# Fitting a nanobody to the BRPF3 bromodomain

A conserved asparagine marks the pocket where bromodomains recognize acetylated lysine. The target here was the bromodomain of human Bromodomain and PHD finger-containing protein 3 (BRPF3), and the binder was a nanobody.

Target sequence: LELMPFNVLLRTTLDLLQEKDPAHIFAEPVNLSEVPDYLEFISKPMDFSTMRRKLESHLYRTLEEFEEDFNLIVTNCMKYNAKDTIFHRAAVRLRDLGGAILRHA

Starting nanobody: QLQLVESGGGLVQAGGSMRLSCAASGTIIRVVVGWHRQAPGKQRELVARILGDLAEYDDSVKGRFTISRDNTKNTVYLQMNSLKVEDTAVYYCAAFSISGGRISDEFAYWGQGTQVTVSS

Here is the predicted structure of the unmutated complex.
């Protein structure tokens, strides 16, 4: 029986998820000075750096909380960007590849 | 300020090939880079663009043109094969901000353009 500490599982999973964002679109928070209307559409911004900070601060108590934040990264981008844009397509790709990773975790 | 310089244009016979280069003065990792073209009497139109490993192509060039990038040289390439007379145009490199997952023409950077002429 092999047991993996929860935070090691989440860190490994986060690394795998982030590898599916090669353009680093979701690496850092949306810059509100460059996108001043963002919070009019998006109530809870999320990005990989914020997830990593929360993980290292032991703020994820369940896998569901972790998955919820990952889903925010994807759904925020799909909500803010029209469906015929390359950014919307990047979010769809991350959702699909990330879904496969999360099913395996 | 991102500066863009196109090169590689010129005269080519129909059925031939040509490779355009777009050299950027800074990193292109978090930037959408695209090629647009403007034929005489027509509006500028998107040909291809790239973000990371995601590429988009206008239907008129699918299967013939390939966009690619070299992040270590901050350069984007457009490989144009099976060229047609209809591909004759000035080709412009353009870069767009992606902050917040948004493309905005307000913040676009454009090169000076390079002429591609396809003769029959």
């Amino acid at each position: 029986l092999e047991l993996m500490p929860f935070n090691v599982l989440l860190r490994t999973t986060l690394d795998l998820l982030q590898e599916k964002d090669p353009a680093h679109i979701f690496a850092e928070p949306v810059n509100l000075s460059e996108v001043p209307d963002y919070l009019e559409f998006i109530s809870k911004p999320m990005d990989f750096s914020t997830m990593r900070r929360k993980l290292e601060s032991h703020l994820y108590r369940t896998l569901e909380e972790f998955e919820e934040d990952f889903n925010l990264i994807v759904t925020n981008c799909m909500k803010y960007n029209a469906k015929d844009t390359i950014f919307h397509r990047a979010a769809v790709r991350l959702r699909d590849l990330g879904g496969a990773i999360l099913r395996h975790a | 300020q991102l500066q863009l310089v196109e090169s590689g244009g010129g005269l080519v016979q129909a059925g031939g090939s040509m490779r355009l280069s777009c050299a950027a003065s800074g990193t292109i990792i978090r930037v959408v880079v695209g090629w647009h073209r403007q034929a005489p009497g027509k509006q500028r139109e998107l040909v291809a663009r790239i973000l990371g490993d995601l590429a988009e192509y206008d239907d008129s060039v699918k299967g013939r043109f390939t966009i690619s990038r070299d992040n270590t040289k901050n350069t984007v390439y457009l490989q144009m094969n099976s060229l047609k007379v209809e591909d004759t145009a000035v080709y412009y490199c353009a870069a767009f901000s992606i902050s917040g997952g948004r493309i905005s023409d307000e913040f676009a950077y454009w090169g000076q353009g390079t002429q591609v002429t396809v003769s029959s």

All structures and changes in binding were computed, and none was checked by experiment. Each round mutated the best design so far, called the baseline. Numbering is sequential along each chain rather than by an antibody scheme.

## Round 1: Ile98Val, Gly100Arg, Gly101Arg, Ile103Gly

Compared with the starting design, the binder carrying these CDR3 mutations showed a predicted gain in affinity and became the baseline. A credible pose emerged where there had been none. Val98 rested against target Phe87, while Arg100, Arg101 and Gly103 grazed target Val35, Tyr80 and Thr85, respectively. No single mutation could be credited.

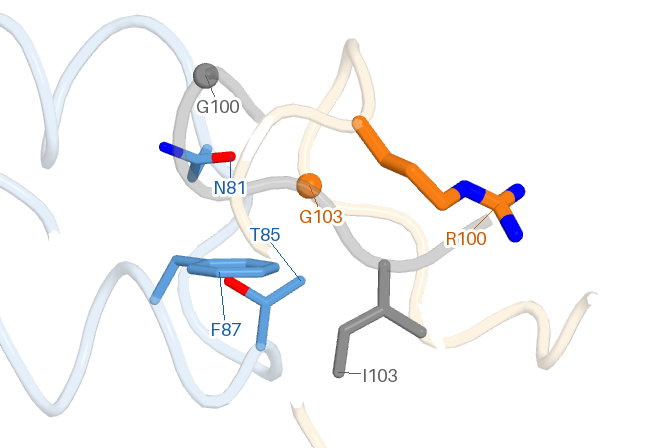
Gly100Arg and Ile103Gly near target Asn81, Thr85 and Phe87, with old side chains gray, new ones orange and target residues blue. Only one of the repeated predictions is pictured each time, with dashes for its possible hydrogen bonds; the text follows the consensus of the predictions, so the two can differ.

## Round 2: Ser97Phe, Ser99Trp

With this pair, the binder was expected to bind about as tightly, so the baseline stayed. Neither new ring found a steady partner. The pose shifted, bringing binder Arg100 onto target Val35 but lifting binder Val32 off target Ile86 and Phe87.

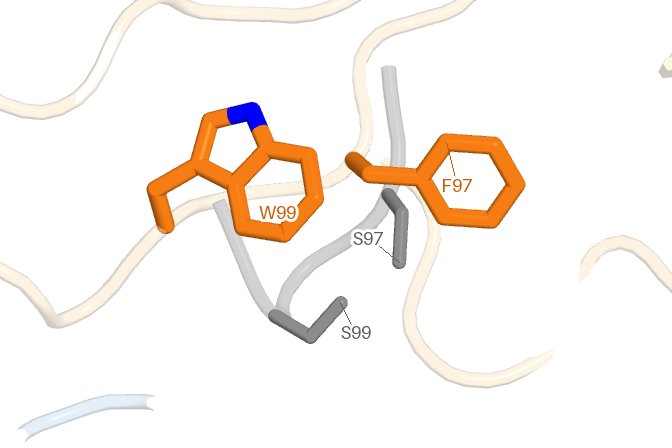
Ser97Phe and Ser99Trp, with no target residue close enough to draw.

## Round 3: Ser97Asp, Arg101Gly, Gly103Lys, Asp105Glu

Once these mutations were made, binding was expected to stay level, and they were set aside. Lys103 formed a salt bridge with target Asp37, and Glu105 hydrogen-bonded to the backbone of target Ile86. However, binder Val32 and Leu51 left target Phe87 as the pose moved, so lost hydrophobic packing may have offset the polar gains.

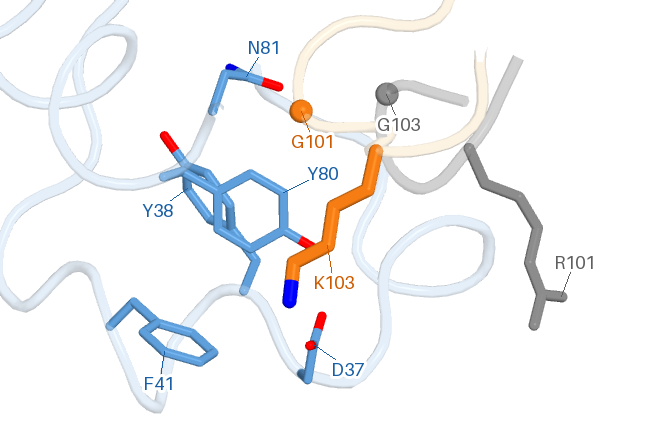
Arg101Gly and Gly103Lys near target Asp37, Phe41 and Tyr80.

## Round 4: Val98Ile, Arg101Gly, Gly103Ile

The binder bearing these reversions was predicted to stick worse than the baseline and was dropped. It could no longer be placed reliably. Only Arg100 remained from round 1, so that arginine alone was insufficient to settle the pose.

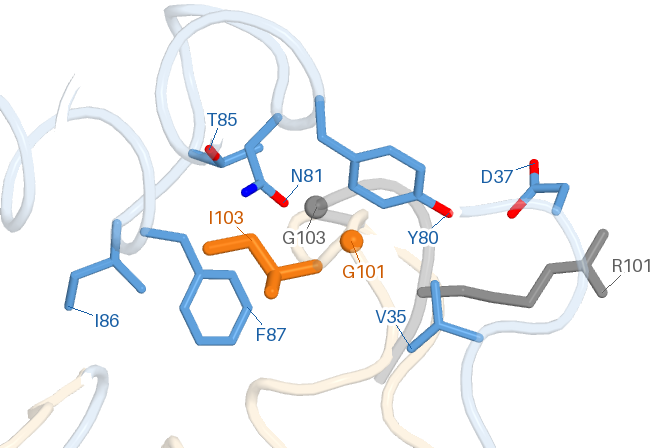
Arg101Gly and Gly103Ile near target Tyr80, Thr85 and Phe87.

## Round 5: Ser99Trp

Against the baseline, the binder carrying Ser99Trp showed essentially no change in predicted affinity and was not kept. Serine had brushed target Glu34 and Val35, whereas tryptophan lay against target Ile25 and Val30. The added hydrophobic contact brought no evident benefit.

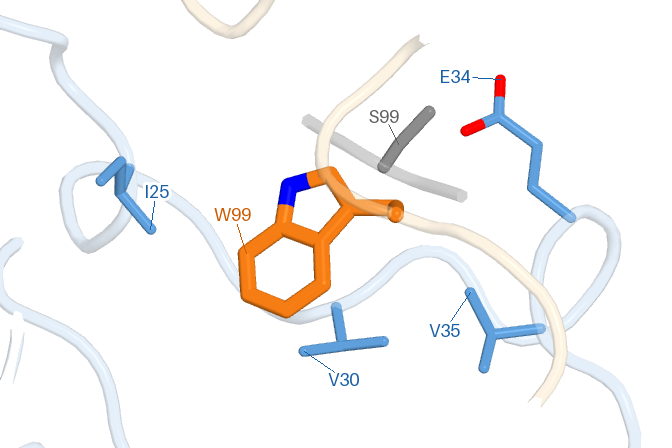
Ser99Trp near target Ile25, Val30, Glu34 and Val35.

## Round 6: Arg30Tyr, Leu54Arg, Phe96Arg, Gly103Ser

With these mutations, the binder was expected to bind far less tightly and was discarded. No dependable pose remained. Arg30 had hydrogen-bonded to the backbone of target His24, Leu54 had leaned on target Ile86, Arg89 and Ala90, and Phe96 on target Phe87. Putting charges at two hydrophobic positions was a plausible cause.

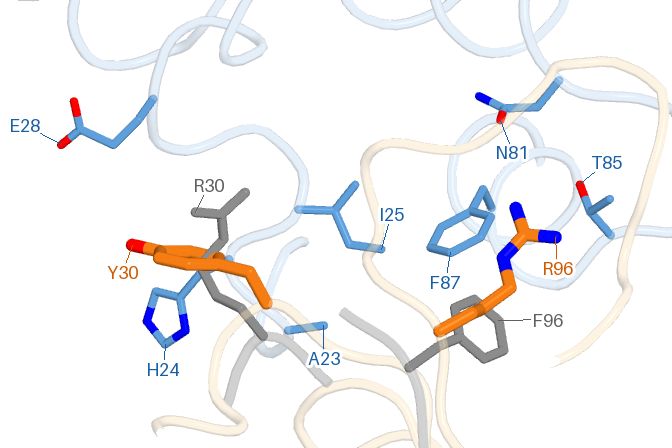
Arg30Tyr and Phe96Arg near target His24, Ile25 and Phe87.

## Round 7: Arg102Gly, Gly103Arg

Once this swap was made, binding was expected to increase, and the variant became the baseline. Arg103 took over Arg102's packing against target Phe41 and Tyr80 and added hydrogen bonds to the target backbone at Tyr80 and Ala82. Binder Arg101 also reached target Ile25 and Phe87. Moving the arginine apparently improved the loop's fit.

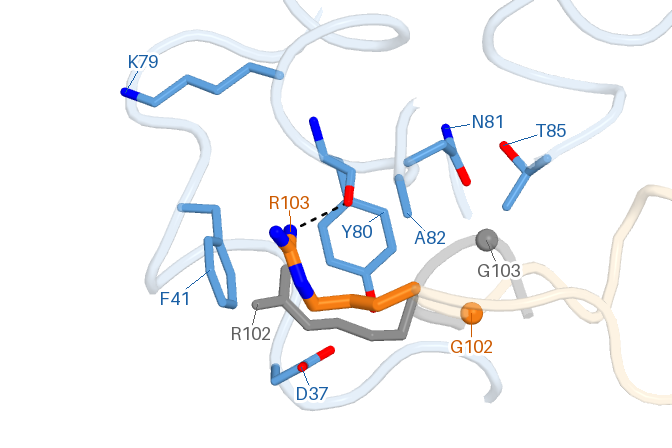
Arg102Gly and Gly103Arg near target Phe41, Tyr80 and Ala82.

## Round 8: Ser99Trp

The binder bearing Ser99Trp was predicted to stick about as well as the new baseline, which was retained. Position 99 traded a hydrogen bond to target Glu34 for packing among target Ile25, Phe26, Val30, Tyr38 and Cys77. The pose shifted and binder Arg49 lost target Asp84 and Ile86, perhaps cancelling the benefit.

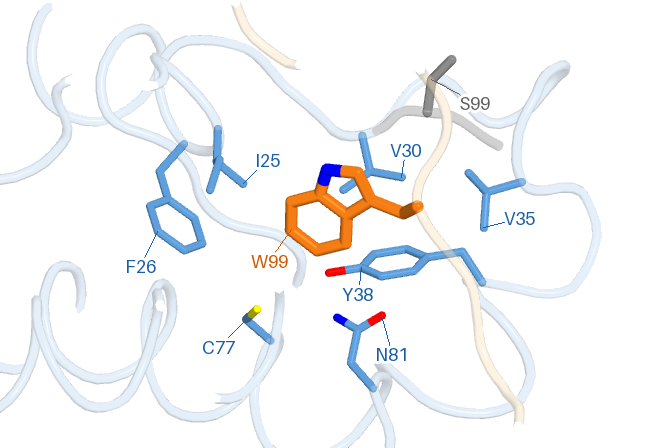
Ser99Trp near target Phe26, Val30, Tyr38 and Cys77.

## Round 9: Ser99Trp, Arg103Gly, Asp105Glu

Relative to the baseline, the binder carrying these mutations showed a predicted gain in affinity and was carried forward. In a shifted pose, Trp99 sat among target Phe26, Val30, Tyr38, Cys77, Tyr80, Asn81 and Phe87, an aromatic-rich pocket suited to an indole ring. Gly103 gave up the arginine's contacts, binder Arg101 reached target Phe41, and the longer Glu105 hydrogen-bonded to the backbone of target Ile86. Since tryptophan alone had been neutral, one or both companion mutations probably helped the loop accommodate it.

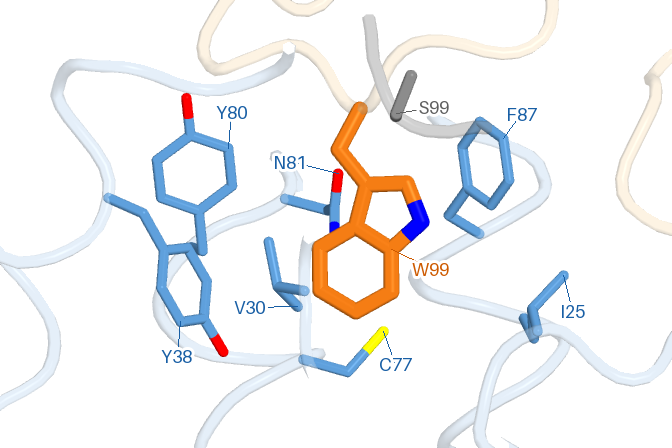
Ser99Trp near target Tyr38, Tyr80, Asn81 and Phe87.

## Round 10: Phe96Leu, Ser97Glu, Trp99Ser, Glu106Ile

With this set, the binder was expected to bind much less tightly and was rejected. Its placement became uncertain. Removing Trp99 from the pocket and the Phe96 ring from target Phe87 probably mattered most, since the other two positions had made little or no contact.

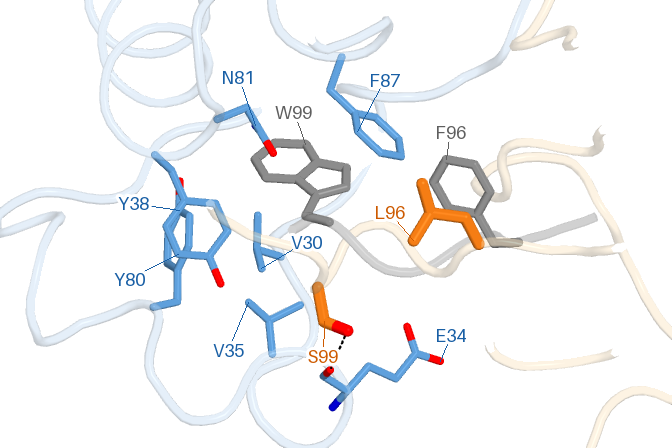
Trp99Ser and Phe96Leu near target Tyr38, Tyr80 and Phe87.

## Round 11: Ile29Tyr

Once Ile29Tyr was introduced into CDR1, binding was expected to increase greatly, making this the baseline. Both side chains lay against target His24, although an aromatic ring may suit histidine better. Binder Trp99 exchanged target Phe26 for Val35, and the backbone of binder Arg101 gained a hydrogen bond to target Tyr80. These modest changes did not fully explain so large a gain.

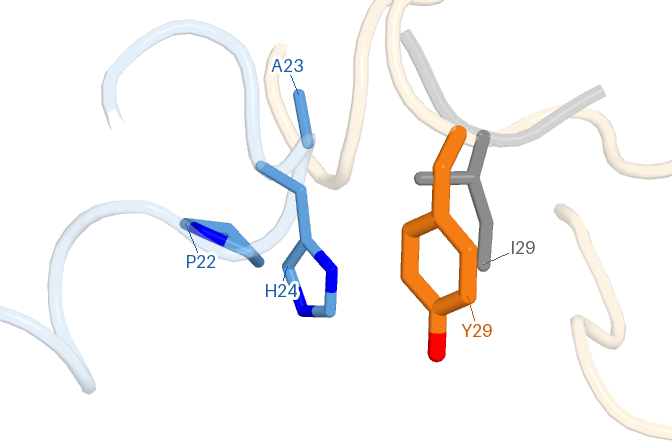
Ile29Tyr near target Pro22, Ala23 and His24.

## Round 12: Arg30Glu, Glu105Asn

The binder bearing this pair was predicted to stick far worse than the baseline and was dropped. Glu30 kept the backbone hydrogen bond with target Ala23 but lost target Ile25. The shorter, neutral Asn105 let go of target Thr85 and Ile86, and binder Trp99 lost target Val35 and Tyr38. Either mutation could have been responsible.

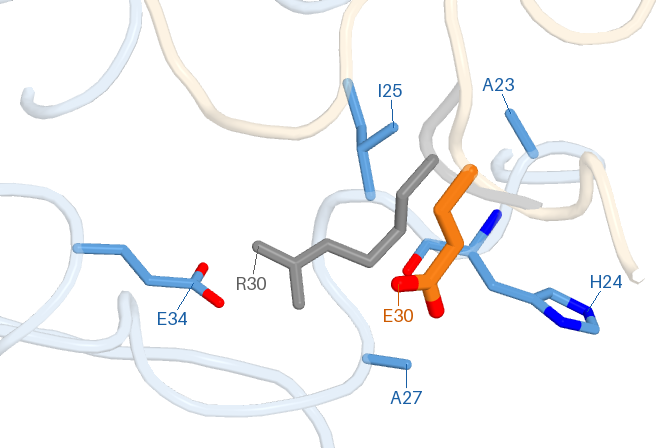
Arg30Glu near target Ala23, His24 and Ile25.

## Round 13: Tyr29Ile, Trp99Ser, Arg100Pro, Arg101Gly

Compared with the baseline, the binder carrying these mutations showed a large predicted loss of affinity and was not kept. As the pose shifted, Pro100 entered the pocket, its backbone hydrogen-bonding to target Asn81, while Ser99 and Gly101 made only glancing contacts. Proline apparently could not compensate for the tyrosine, tryptophan and arginines removed.

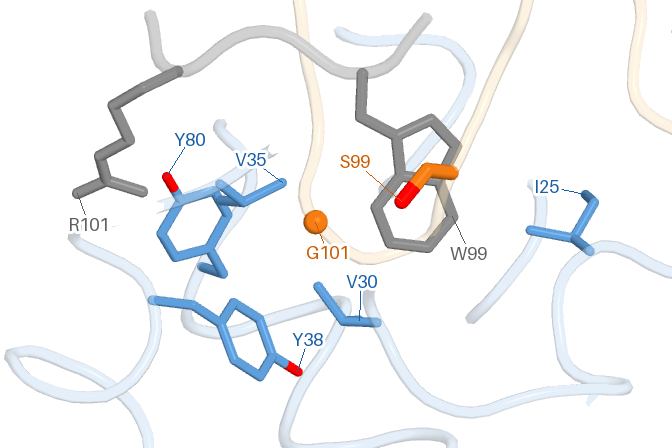
Trp99Ser and Arg101Gly near target Val30, Tyr38 and Tyr80.

## Round 14: Trp99Ser, Arg101Gly

With these two mutations, the binder was expected to bind far less tightly, and the baseline stood. No convincing pose survived, even with binder Tyr29 present. The interface seemed to depend on Trp99 filling the pocket, on Arg101 holding target Phe41, Lys79 and Tyr80, or on both.

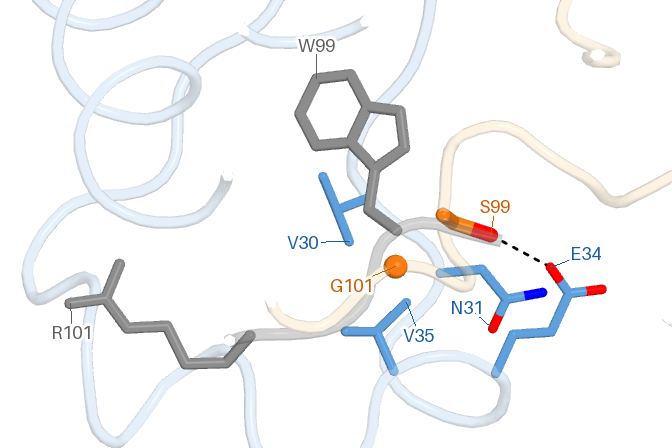
Trp99Ser and Arg101Gly near target Val30, Glu34 and Val35.

## Round 15: Gly52Met

Once Gly52Met was placed in CDR2, binding was expected to decrease sharply, and the mutation was rejected. Glycine had skimmed target Pro22 and Ala23, whereas methionine met target Ile25 and Phe87 in a different pose. The original arrangement probably had no room for its bulk.

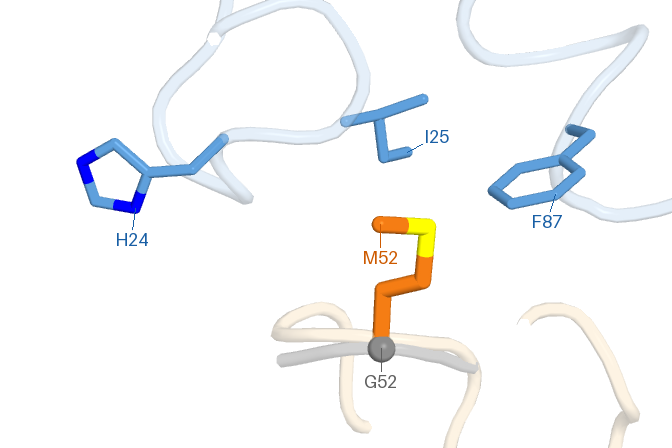
Gly52Met near target His24, Ile25 and Phe87.

## What the target wants from a binder

The best design came from round 11. It was predicted to bind far better than the start, with moderate confidence in its modelled interface. It carried Ile29Tyr, Ile98Val, Ser99Trp, Gly100Arg, Gly101Arg, Arg102Gly, Ile103Gly and Asp105Glu.

Final nanobody: QLQLVESGGGLVQAGGSMRLSCAASGTIYRVVVGWHRQAPGKQRELVARILGDLAEYDDSVKGRFTISRDNTKNTVYLQMNSLKVEDTAVYYCAAFSVWRRGGSEEFAYWGQGTQVTVSS

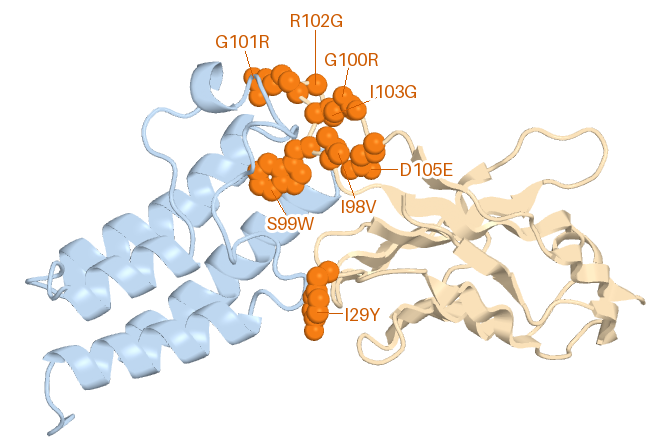
The final complex, with the target pale blue, the binder pale orange and side chains that differ from the start as orange spheres.

The predictions favored a CDR3 combining a large aromatic in the pocket (Trp99), a long hydrogen-bond donor beside target Tyr80 (Arg101), and an acceptor reaching the backbone of target Ile86 (Glu105). In CDR1, they favored aromatic Tyr29 against target His24, the only single mutation to improve on its baseline, with Arg30 alongside.

Hydrophobic binder residues Val32, Leu51, Leu54 and Phe96 covered the target's Ile86 and Phe87 patch. Acidic binder residues Asp53 and Glu56 paired with target Arg93 and Arg89, although neither was varied.

The predictions disfavored bulk at binder position 52. On the weaker evidence of combined mutations, they also disfavored arginine at 54 and 96, shrinking 99 and 101, and reversing the charge at 30 while neutralizing 105. Filling the pocket was favored only together with changes in the surrounding loop.